# Side-chain changes in an antibody Fv against a Mycobacteriales isochorismatase

The starting design was an antibody Fv modelled against an acidic stretch of loops and helices on an isochorismatase from Mycobacteriales. All structures and binding effects described here, however plausible, were computed rather than measured.

Target sequence: MSSTVDRARIVRDVAEVLSMRAEQLGDDTDLTDEGLDSVRLMMLVEQWRADGADADFAELAEEQTVNAWVEVLCSR

Starting design: VH: QVQLVQSGAEVKKPGSSVKVSCKASGGTDDNFNIHWVRQAPGQGLEWIGRIAASFDLENYNQKFKGRATITADKSTSTAYMELSSLRSEDTAVYYCARILRGSSNAFDYWGQGTLVTVSS VL: QIQLTQSPSSLSASVGDRVTITCSASSSITDLYWYQQKPGKAPKAWIYYASNLYSGVPSRFSGSGSGTDYTLTISSLQPEDFATYYCQQKYSNLSTFGGGTKVEIK

Modelled complex:
């Protein structure tokens, strides 16, 4: 499978750590309302770093939405 | 079976503050996330702000920045909303609300509401 | 911060009528929700992500729209549908409600 961290990958990984279906996630859904916590965020950060993304816990914690994370992870 | 139980009605004078509590029960919650919404008599809904306690994060409607303070005590599963410098237009029913995890993302759990009346 | 403008603010309609309510955002949004509220009660979640009916919502309700313009439609108004309807958006960890549309018996 691709190791690239793009929008599709972010949506899939987020849905998995939250035990949700991907279609339940809106692009501006507040992930904390869906059960995201610091443990789950760190799991995502570790996964994405392992695949070469410049993922930073503090930066992603500033705004917990798919759109915000795509901006941080995919636009640089 | 998530329940949100709010503190009782309050009557306040202009210039004072009010602190409304919202106790959550009946759910598991790793991130304790509570939203606050008010409704003045005969008026629409107005989002005040929210707390995501696991991240120590609060976000506020700009209209209420500087007057509203939302806090939480995870040990008692209780959130608080304090509104300062009260004016007559702050008379409203104040609701706390939560989102059912994994079903939609709408506010589908609401407290019973707390009437705050501001009068001289 | 995004503002939502609902139209009309109120309307009078008869049982069986087709009713359409609009919600316009001050800038483009992706997640729009609708709530139904009856007097003296907390709002109920009604439609999520613009077009998906919340569990238990009758199929005569539908939602559509994208970007800045959204609608809620009731295909054949029933007595239990007389209520106030609010749109809501969630963006950048913030939220706003529209001003509401009151649907009254003619």
């Amino acid at each position: 499978m691709s190791s690239t961290v793009d929008r599709a990958r972010i949506v899939r990984d987020v849905a998995e750590v939250l035990s949700m279906r991907a279609e339940q996630l809106g692009d501006d859904t507040d992930l904390t309302d869906e059960g995201l916590d610091s443990v789950r965020l760190m799991m995502l950060v570790e996964q994405w770093r392992a695949d070469g993304a410049d993922a930073d816990f503090a930066e992603l914690a500033e705004e917990q939405t798919v759109n915000a994370w795509v901006e941080v992870l995919c636009s640089r | 079976q998530v329940q949100l139980v709010q503190s009782g009605a309050e009557v306040k004078k202009p210039g004072s503050s009010v602190k409304v509590s919202c106790k959550a029960s009946g759910g598991t919650d790793d991130n304790f996330n509570i939203h606050w919404v008010r409704q003045a008599p005969g008026q629409g809904l107005e989002w005040i702000g929210r707390i995501a306690a696991s991240f120590d994060l609060e976000n506020y409607n700009q209209k209420f920045k500087g007057r509203a303070t939302i806090t939480a005590d995870k040990s008692t599963s209780t959130a608080y909303m304090e509104l300062s410098s009260l004016r007559s237009e702050d008379t409203a029913v104040y609701y706390c609300a939560r989102i059912l995890r994994g079903s939609s993302n709408a506010f589908d759990y609401w407290g019973q509401g707390t009437l705050v009346t501001v009068s001289s | 911060q995004i503002q939502l403008t609902q139209s009309p603010s109120s309307l009078s309609a008869s049982v069986g009528d087709r009713v359409t309510i609009t919600c316009s955002a001050s800038s483009s949004i992706t997640d729009l929700y609708w709530y139904q509220q009856k007097p003296g009660k907390a709002p109920k979640a009604w439609i999520y992500y613009a077009s998906n009916l919340y569990s238990g919502v009758p199929s005569r309700f539908s939602g559509s729209g994208s970007g800045t313009d959204y609608t809620l439609t009731i295909s054949s108004l029933q007595p239990e549908d007389f209520a106030t309807y609010y749109c809501q958006q969630k963006y950048s960890n913030l939220s706003t409600f529209g001003g509401g549309t009151k649907v009254e018996i003619k």

Numbering is sequential along each chain, and binder residues are labelled heavy or light. Target Thr32 and Asp33 lay at the centre, surrounded by heavy Asn33, His35, Arg50 and Ile99 and light Lys90. Heavy Phe55 covered a patch around target Leu36 and Leu41, while the light chain loops reached target Gln24, Asp28, Thr29 and Glu63.

Each mutant was compared with the parent sequence, meaning the best design up to that point.

## Light N93R

Light N93R left predicted affinity about the same. In CDR-L3, asparagine had only brushed target Asp30 and the Glu62 to Thr65 segment. Arginine lay against target Glu62 and hydrogen-bonded to its backbone, but heavy Ala52 lost contact with target Thr32, perhaps cancelling the gain. The change was not kept.

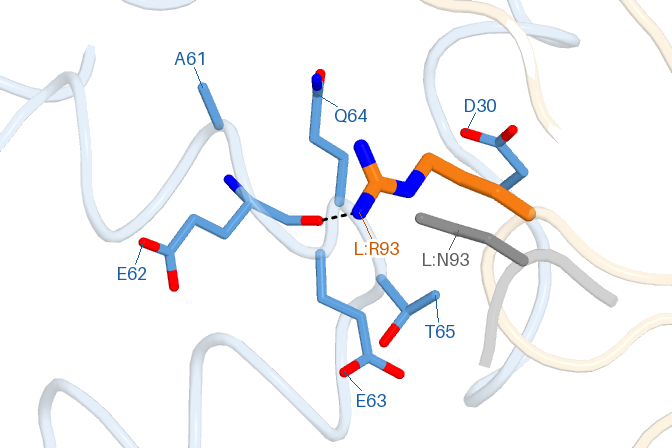
Light N93R near target Asp30 and Glu62, with the old side chain gray, the new one orange and target residues blue. In every panel, a dashed line is a polar contact in that particular model; the description keeps to bonds found in a majority of the models.

## Light D31Y

Light D31Y was predicted to impair binding and was dropped. The CDR-L1 aspartate had rested against target Gly26 and hydrogen-bonded to the Thr29 backbone. Tyrosine could not be placed reliably, so a poor fit for its ring is only a guess.

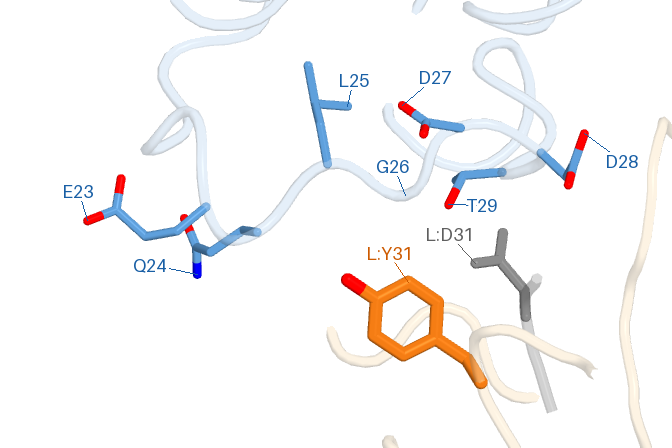
Light D31Y beside target Gly26, Asp28 and Thr29.

## Heavy L100I

With heavy L100I, predicted affinity held steady. This CDR-H3 leucine had no lasting target contact, and isoleucine merely grazed target Glu34, so there was probably little to gain or lose. Leucine stayed.

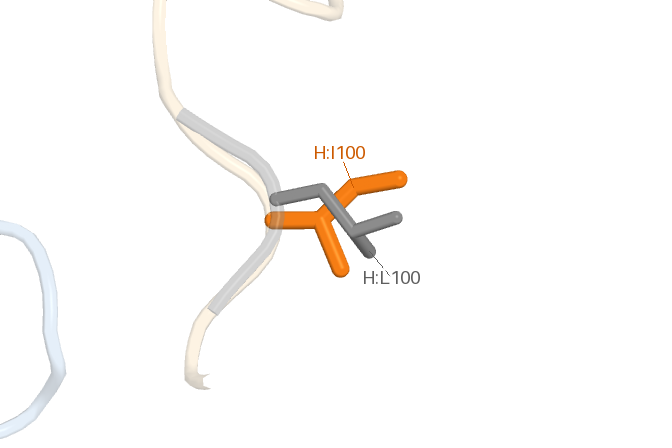
Heavy L100I, with no target residue close enough to be drawn.

## Heavy L57I

The heavy L57I mutant was predicted to bind about as well as the parent sequence, which was retained. Both isomers sat in CDR-H2 at the fringe of target Ala61 and Gln64, and moving the branch point created no closer contact.

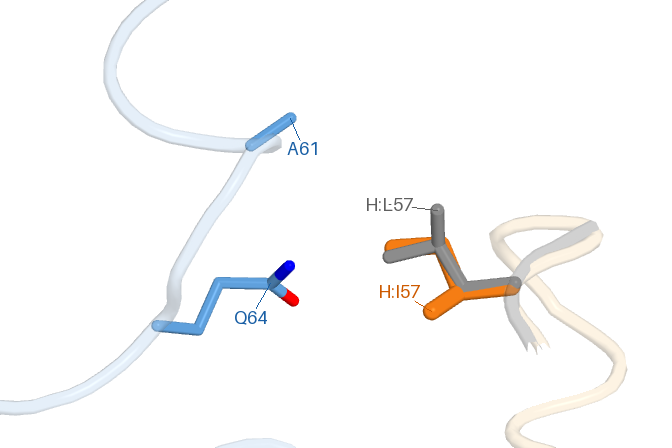
Heavy L57I near target Ala61 and Gln64.

## Heavy F55I

Predicted affinity fell with heavy F55I. The CDR-H2 phenylalanine had lain across target Thr32, Leu36, Asp37, Ser38 and Leu41. Isoleucine's position was uncertain, but a smaller, branched side chain plausibly could not cover the same surface as a flat ring. Phenylalanine was kept.

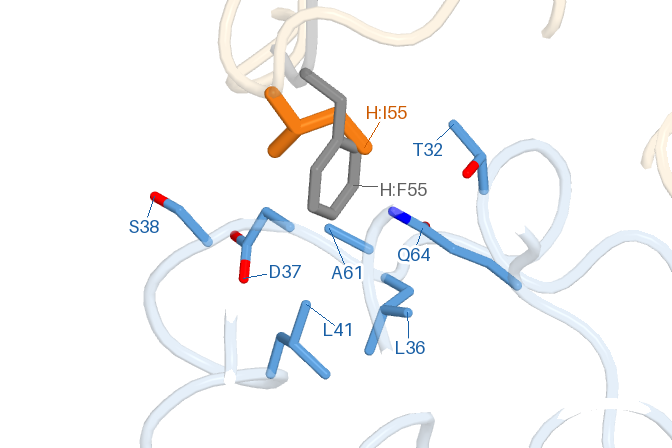
Heavy F55I among target Thr32, Leu36, Ser38 and Leu41.

## Light N93S

Light N93S was predicted to improve binding. Where asparagine had made only glancing contacts, serine formed a hydrogen bond to target Asp30. Its short side chain apparently put a hydroxyl where the carboxylate could accept it, a bond neither asparagine nor arginine had made. This mutant became the parent sequence.

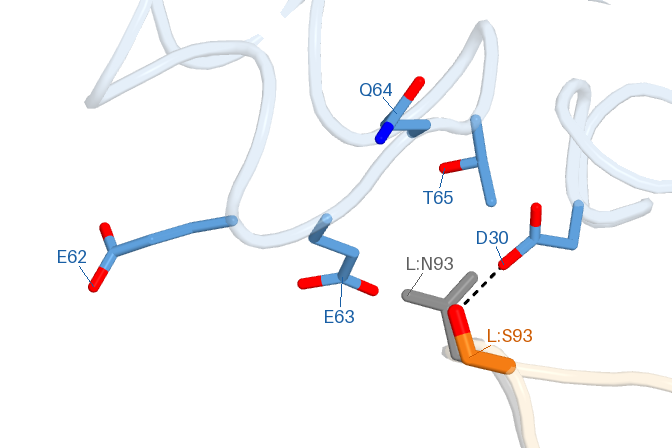
Light N93S near target Asp30 and Glu63.

## Heavy S54D

Heavy S54D was predicted to stabilize the complex and was carried forward. The CDR-H2 serine had scarcely reached target Asp37. Aspartate settled against that residue and hydrogen-bonded to both the backbone and side chain of target Ser38.

Target Ser38 lies where a loop enters a helix, a setting in which exposed backbone NH groups often welcome a carboxylate. That may have outweighed repulsion from target Asp37. Elsewhere, heavy Asp30 regained a salt bridge to target Arg40 seen in the starting design, and heavy Arg101 lost its bond to the target Glu34 backbone.

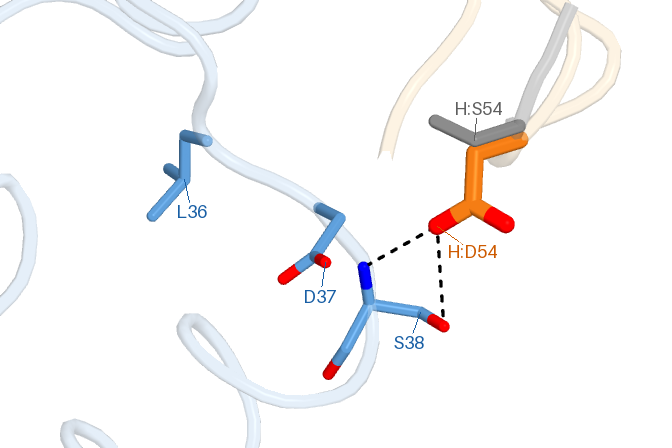
Heavy S54D beside target Leu36, Asp37 and Ser38.

## Heavy N33M

Predicted affinity fell sharply with heavy N33M, which was discarded. The CDR-H1 asparagine had hydrogen-bonded to target Thr32, including its backbone, and to Asp33. Methionine touched both residues but made none of those bonds, probably leaving central polar groups poorly satisfied. Heavy Asn31 and Ala52 also lost packing contacts.

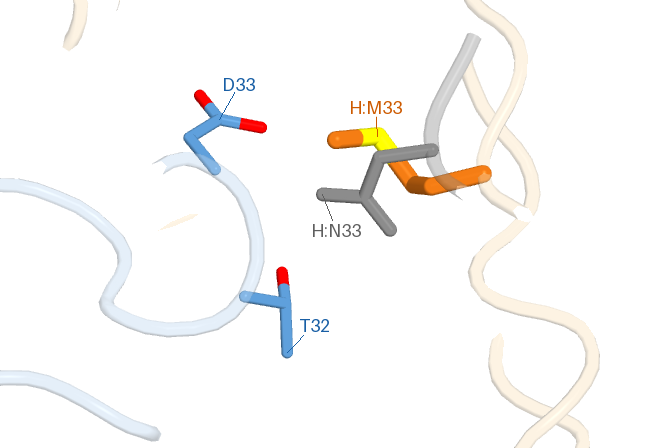
Heavy N33M next to target Thr32 and Asp33.

## Heavy N33L

The heavy N33L mutant was predicted to bind worse, so asparagine remained. Leucine likewise offered target Thr32 and Asp33 only nonpolar contact. New interactions elsewhere, including a salt bridge from heavy Arg50 to target Asp33, did not compensate. Since leucine is close to asparagine in size, the missing amide was the likely problem.

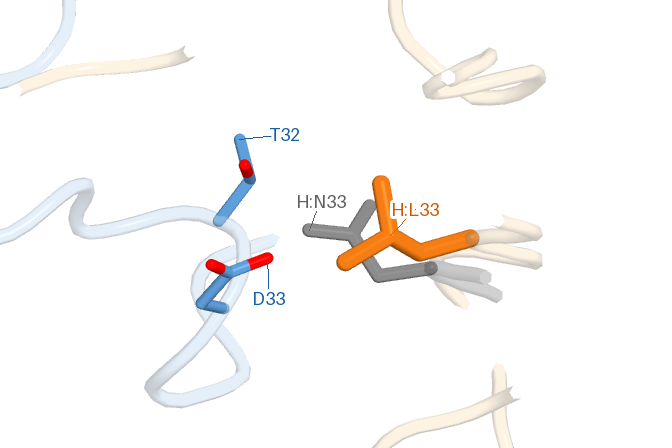
Heavy N33L next to target Thr32 and Asp33.

## Heavy F55N

Heavy F55N was predicted to destabilize the complex and was not adopted. Asparagine still touched target Thr32 and bonded to the Leu36 backbone, but gave up the ring's wider coverage, out to target Leu41, Ala61 and Gln64. Heavy Asn31 and Asn33 lost hydrogen bonds too. Together with the isoleucine result, this suggested that the site rewards a broad side chain.

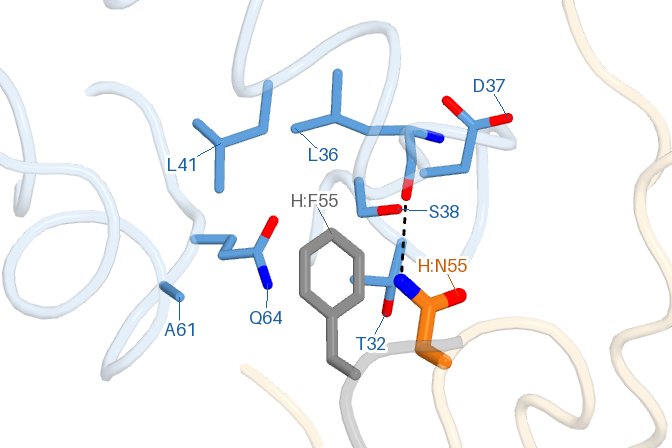
Heavy F55N among target Thr32, Leu36, Leu41 and Ala61.

## Heavy D54Y

Heavy D54Y was predicted to impair binding severely. Tyrosine gave up the hydrogen bonds to target Ser38 and found no stable contact of its own, while heavy Asn31 lost its bond to the target Leu36 backbone. The ring seemed ill suited to this small polar site, and aspartate stayed.

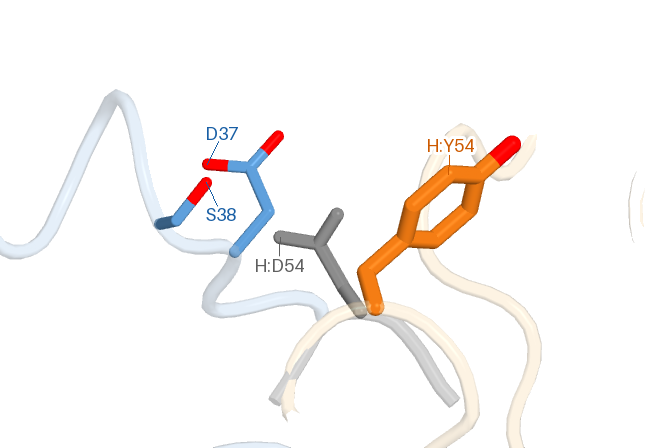
Heavy D54Y near target Asp37 and Ser38.

## Light D31E

Predicted affinity rose with light D31E, which joined the parent sequence. Aspartate had by now been bonding to the side chain of target Thr29. Glutamate bonded to both its side chain and backbone and nestled against it, probably thanks to the reach of an extra methylene.

Elsewhere, heavy Phe55 gained contact with target Phe57, while the losses included the bond from light Thr30 to target Asp28.

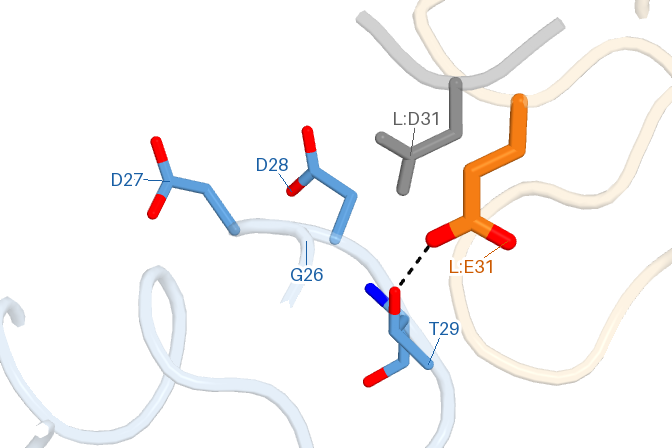
Light D31E beside target Gly26, Asp28 and Thr29.

## Heavy E58A

Heavy E58A made no clear difference to predicted affinity and was not kept. Neither side chain at this CDR-H2 position engaged the target consistently. Heavy Asn31 and Phe55 lost some packing around target Leu36, apparently at little cost.

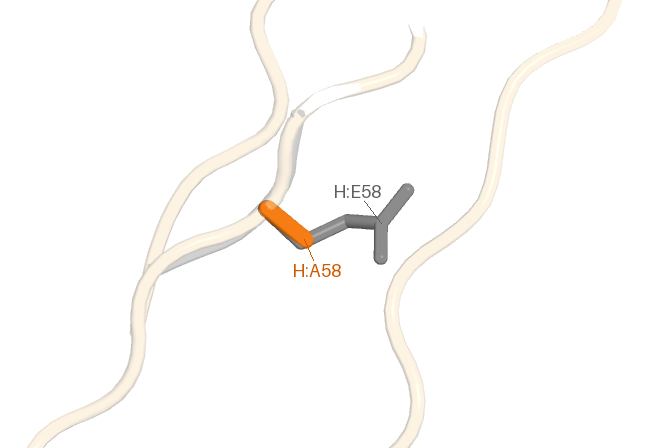
Heavy E58A, with no target residue near enough to be shown.

## Heavy R101Y

The heavy R101Y mutant was predicted to bind far worse, and arginine was retained. This CDR-H3 residue had leaned on target Gly35, close to the like charge of target Arg40. Removing that repulsion might have seemed helpful, but tyrosine had no dependable modelled position, and the contacts do not explain so large a loss.

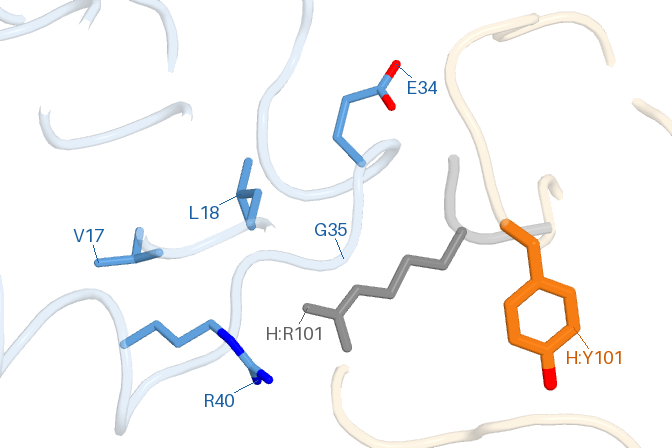
Heavy R101Y near target Leu18, Glu34, Gly35 and Arg40.

## Light Y91E

Light Y91E was predicted to destabilize the complex. The CDR-L3 tyrosine had rested on target Asp28, whereas glutamate lost that contact and put a negative charge beside it. Both effects probably contributed, and the change was dropped.

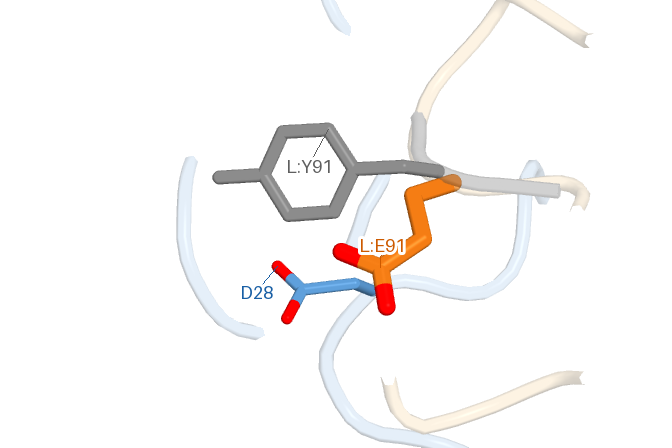
Light Y91E beside target Asp28.

## Heavy D54L

With heavy D54L, predicted affinity fell, so the parent sequence stood. Leucine pressed against target Asp37 but could not replace aspartate's hydrogen bonds to Ser38. Serine and tyrosine had also lacked those bonds, which supports them as the source of aspartate's advantage.

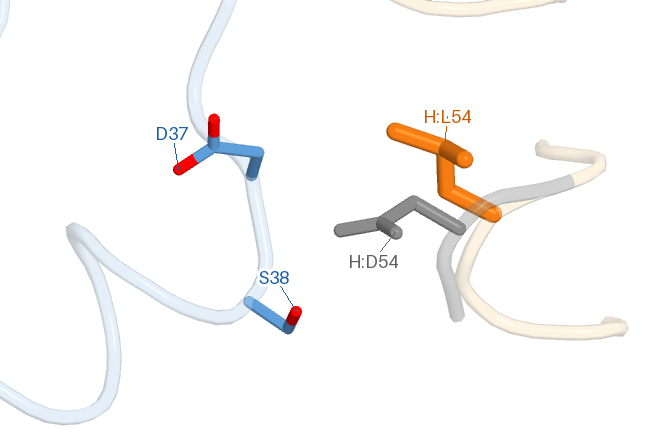
Heavy D54L near target Asp37 and Ser38.

## Light E31R

Light E31R was predicted to impair binding greatly, and glutamate stayed. Arginine abandoned target Thr29 and bonded to the target Gln24 backbone instead. Backbone bonds regained by heavy Arg101 did not make up for it. Local hydrogen-bond geometry seemed to matter more than offering a positive charge to an acidic surface.

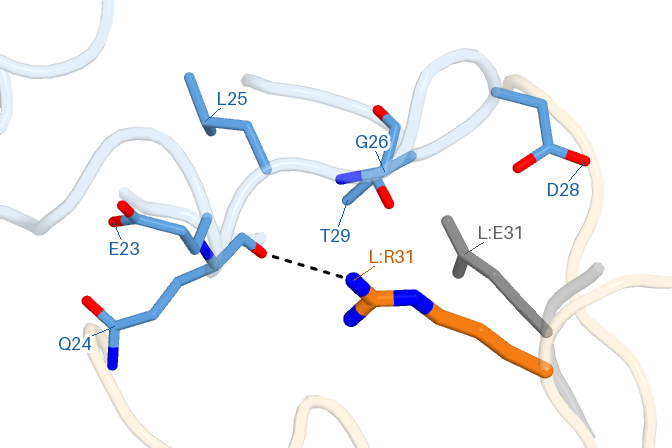
Light E31R near target Gln24, Asp28 and Thr29.

## Heavy D30N

Heavy D30N left predicted affinity essentially unchanged and was not carried forward. The CDR-H1 aspartate had sat near the like charge of target Asp37, while asparagine touched that residue and hydrogen-bonded to it. The contacts do not explain why this attractive exchange brought no gain.

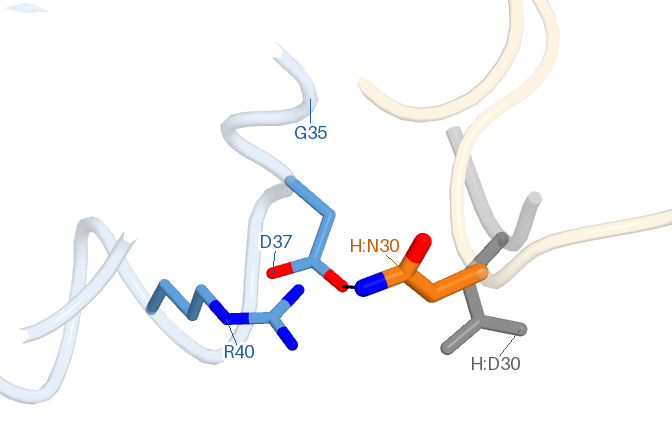
Heavy D30N near target Gly35, Asp37 and Arg40.

## Light N93S, heavy S54D and light D31E together

The best design overall carried light N93S, heavy S54D and light D31E. It was predicted to bind far better than the starting design, with moderate confidence in the modelled interface.

Final design: VH: QVQLVQSGAEVKKPGSSVKVSCKASGGTDDNFNIHWVRQAPGQGLEWIGRIAADFDLENYNQKFKGRATITADKSTSTAYMELSSLRSEDTAVYYCARILRGSSNAFDYWGQGTLVTVSS VL: QIQLTQSPSSLSASVGDRVTITCSASSSITELYWYQQKPGKAPKAWIYYASNLYSGVPSRFSGSGSGTDYTLTISSLQPEDFATYYCQQKYSSLSTFGGGTKVEIK

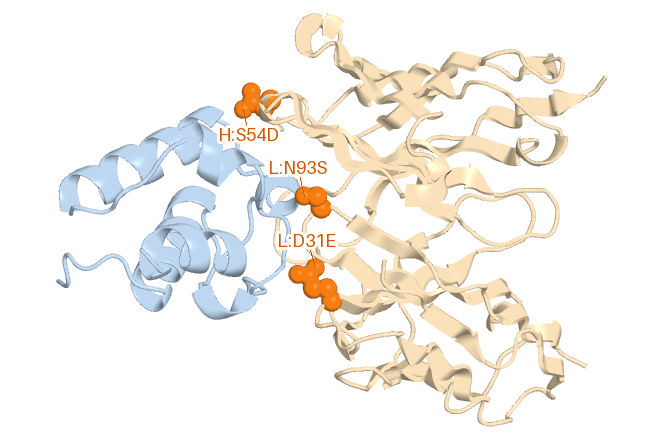
The whole final complex, with the target pale blue, the binder pale orange and the side chains from light N93S, heavy S54D and light D31E as orange spheres.

## What this target wants from a binder

The predictions favored well-placed polar groups: an amide at heavy 33 for target Thr32 and Asp33, aspartate at heavy 54 for target Ser38, glutamate at light 31 for target Thr29, and serine at light 93 for target Asp30. They also favored keeping the rings of heavy Phe55 and light Tyr91 and, for less clear reasons, heavy Arg101. Heavy His35, heavy Arg50 and light Lys90 paired with the target's central aspartates, but were never varied.

The predictions argued against hydrophobic replacements at heavy 33 or 54, smaller side chains at heavy 55, tyrosine or arginine at light 31, and an acid at light 91. The changes tried at heavy 30, 57, 58 and 100 mattered little. Overall charge was a poor guide, since even this acidic target was predicted to favor carboxylates where they had suitable hydrogen-bond partners.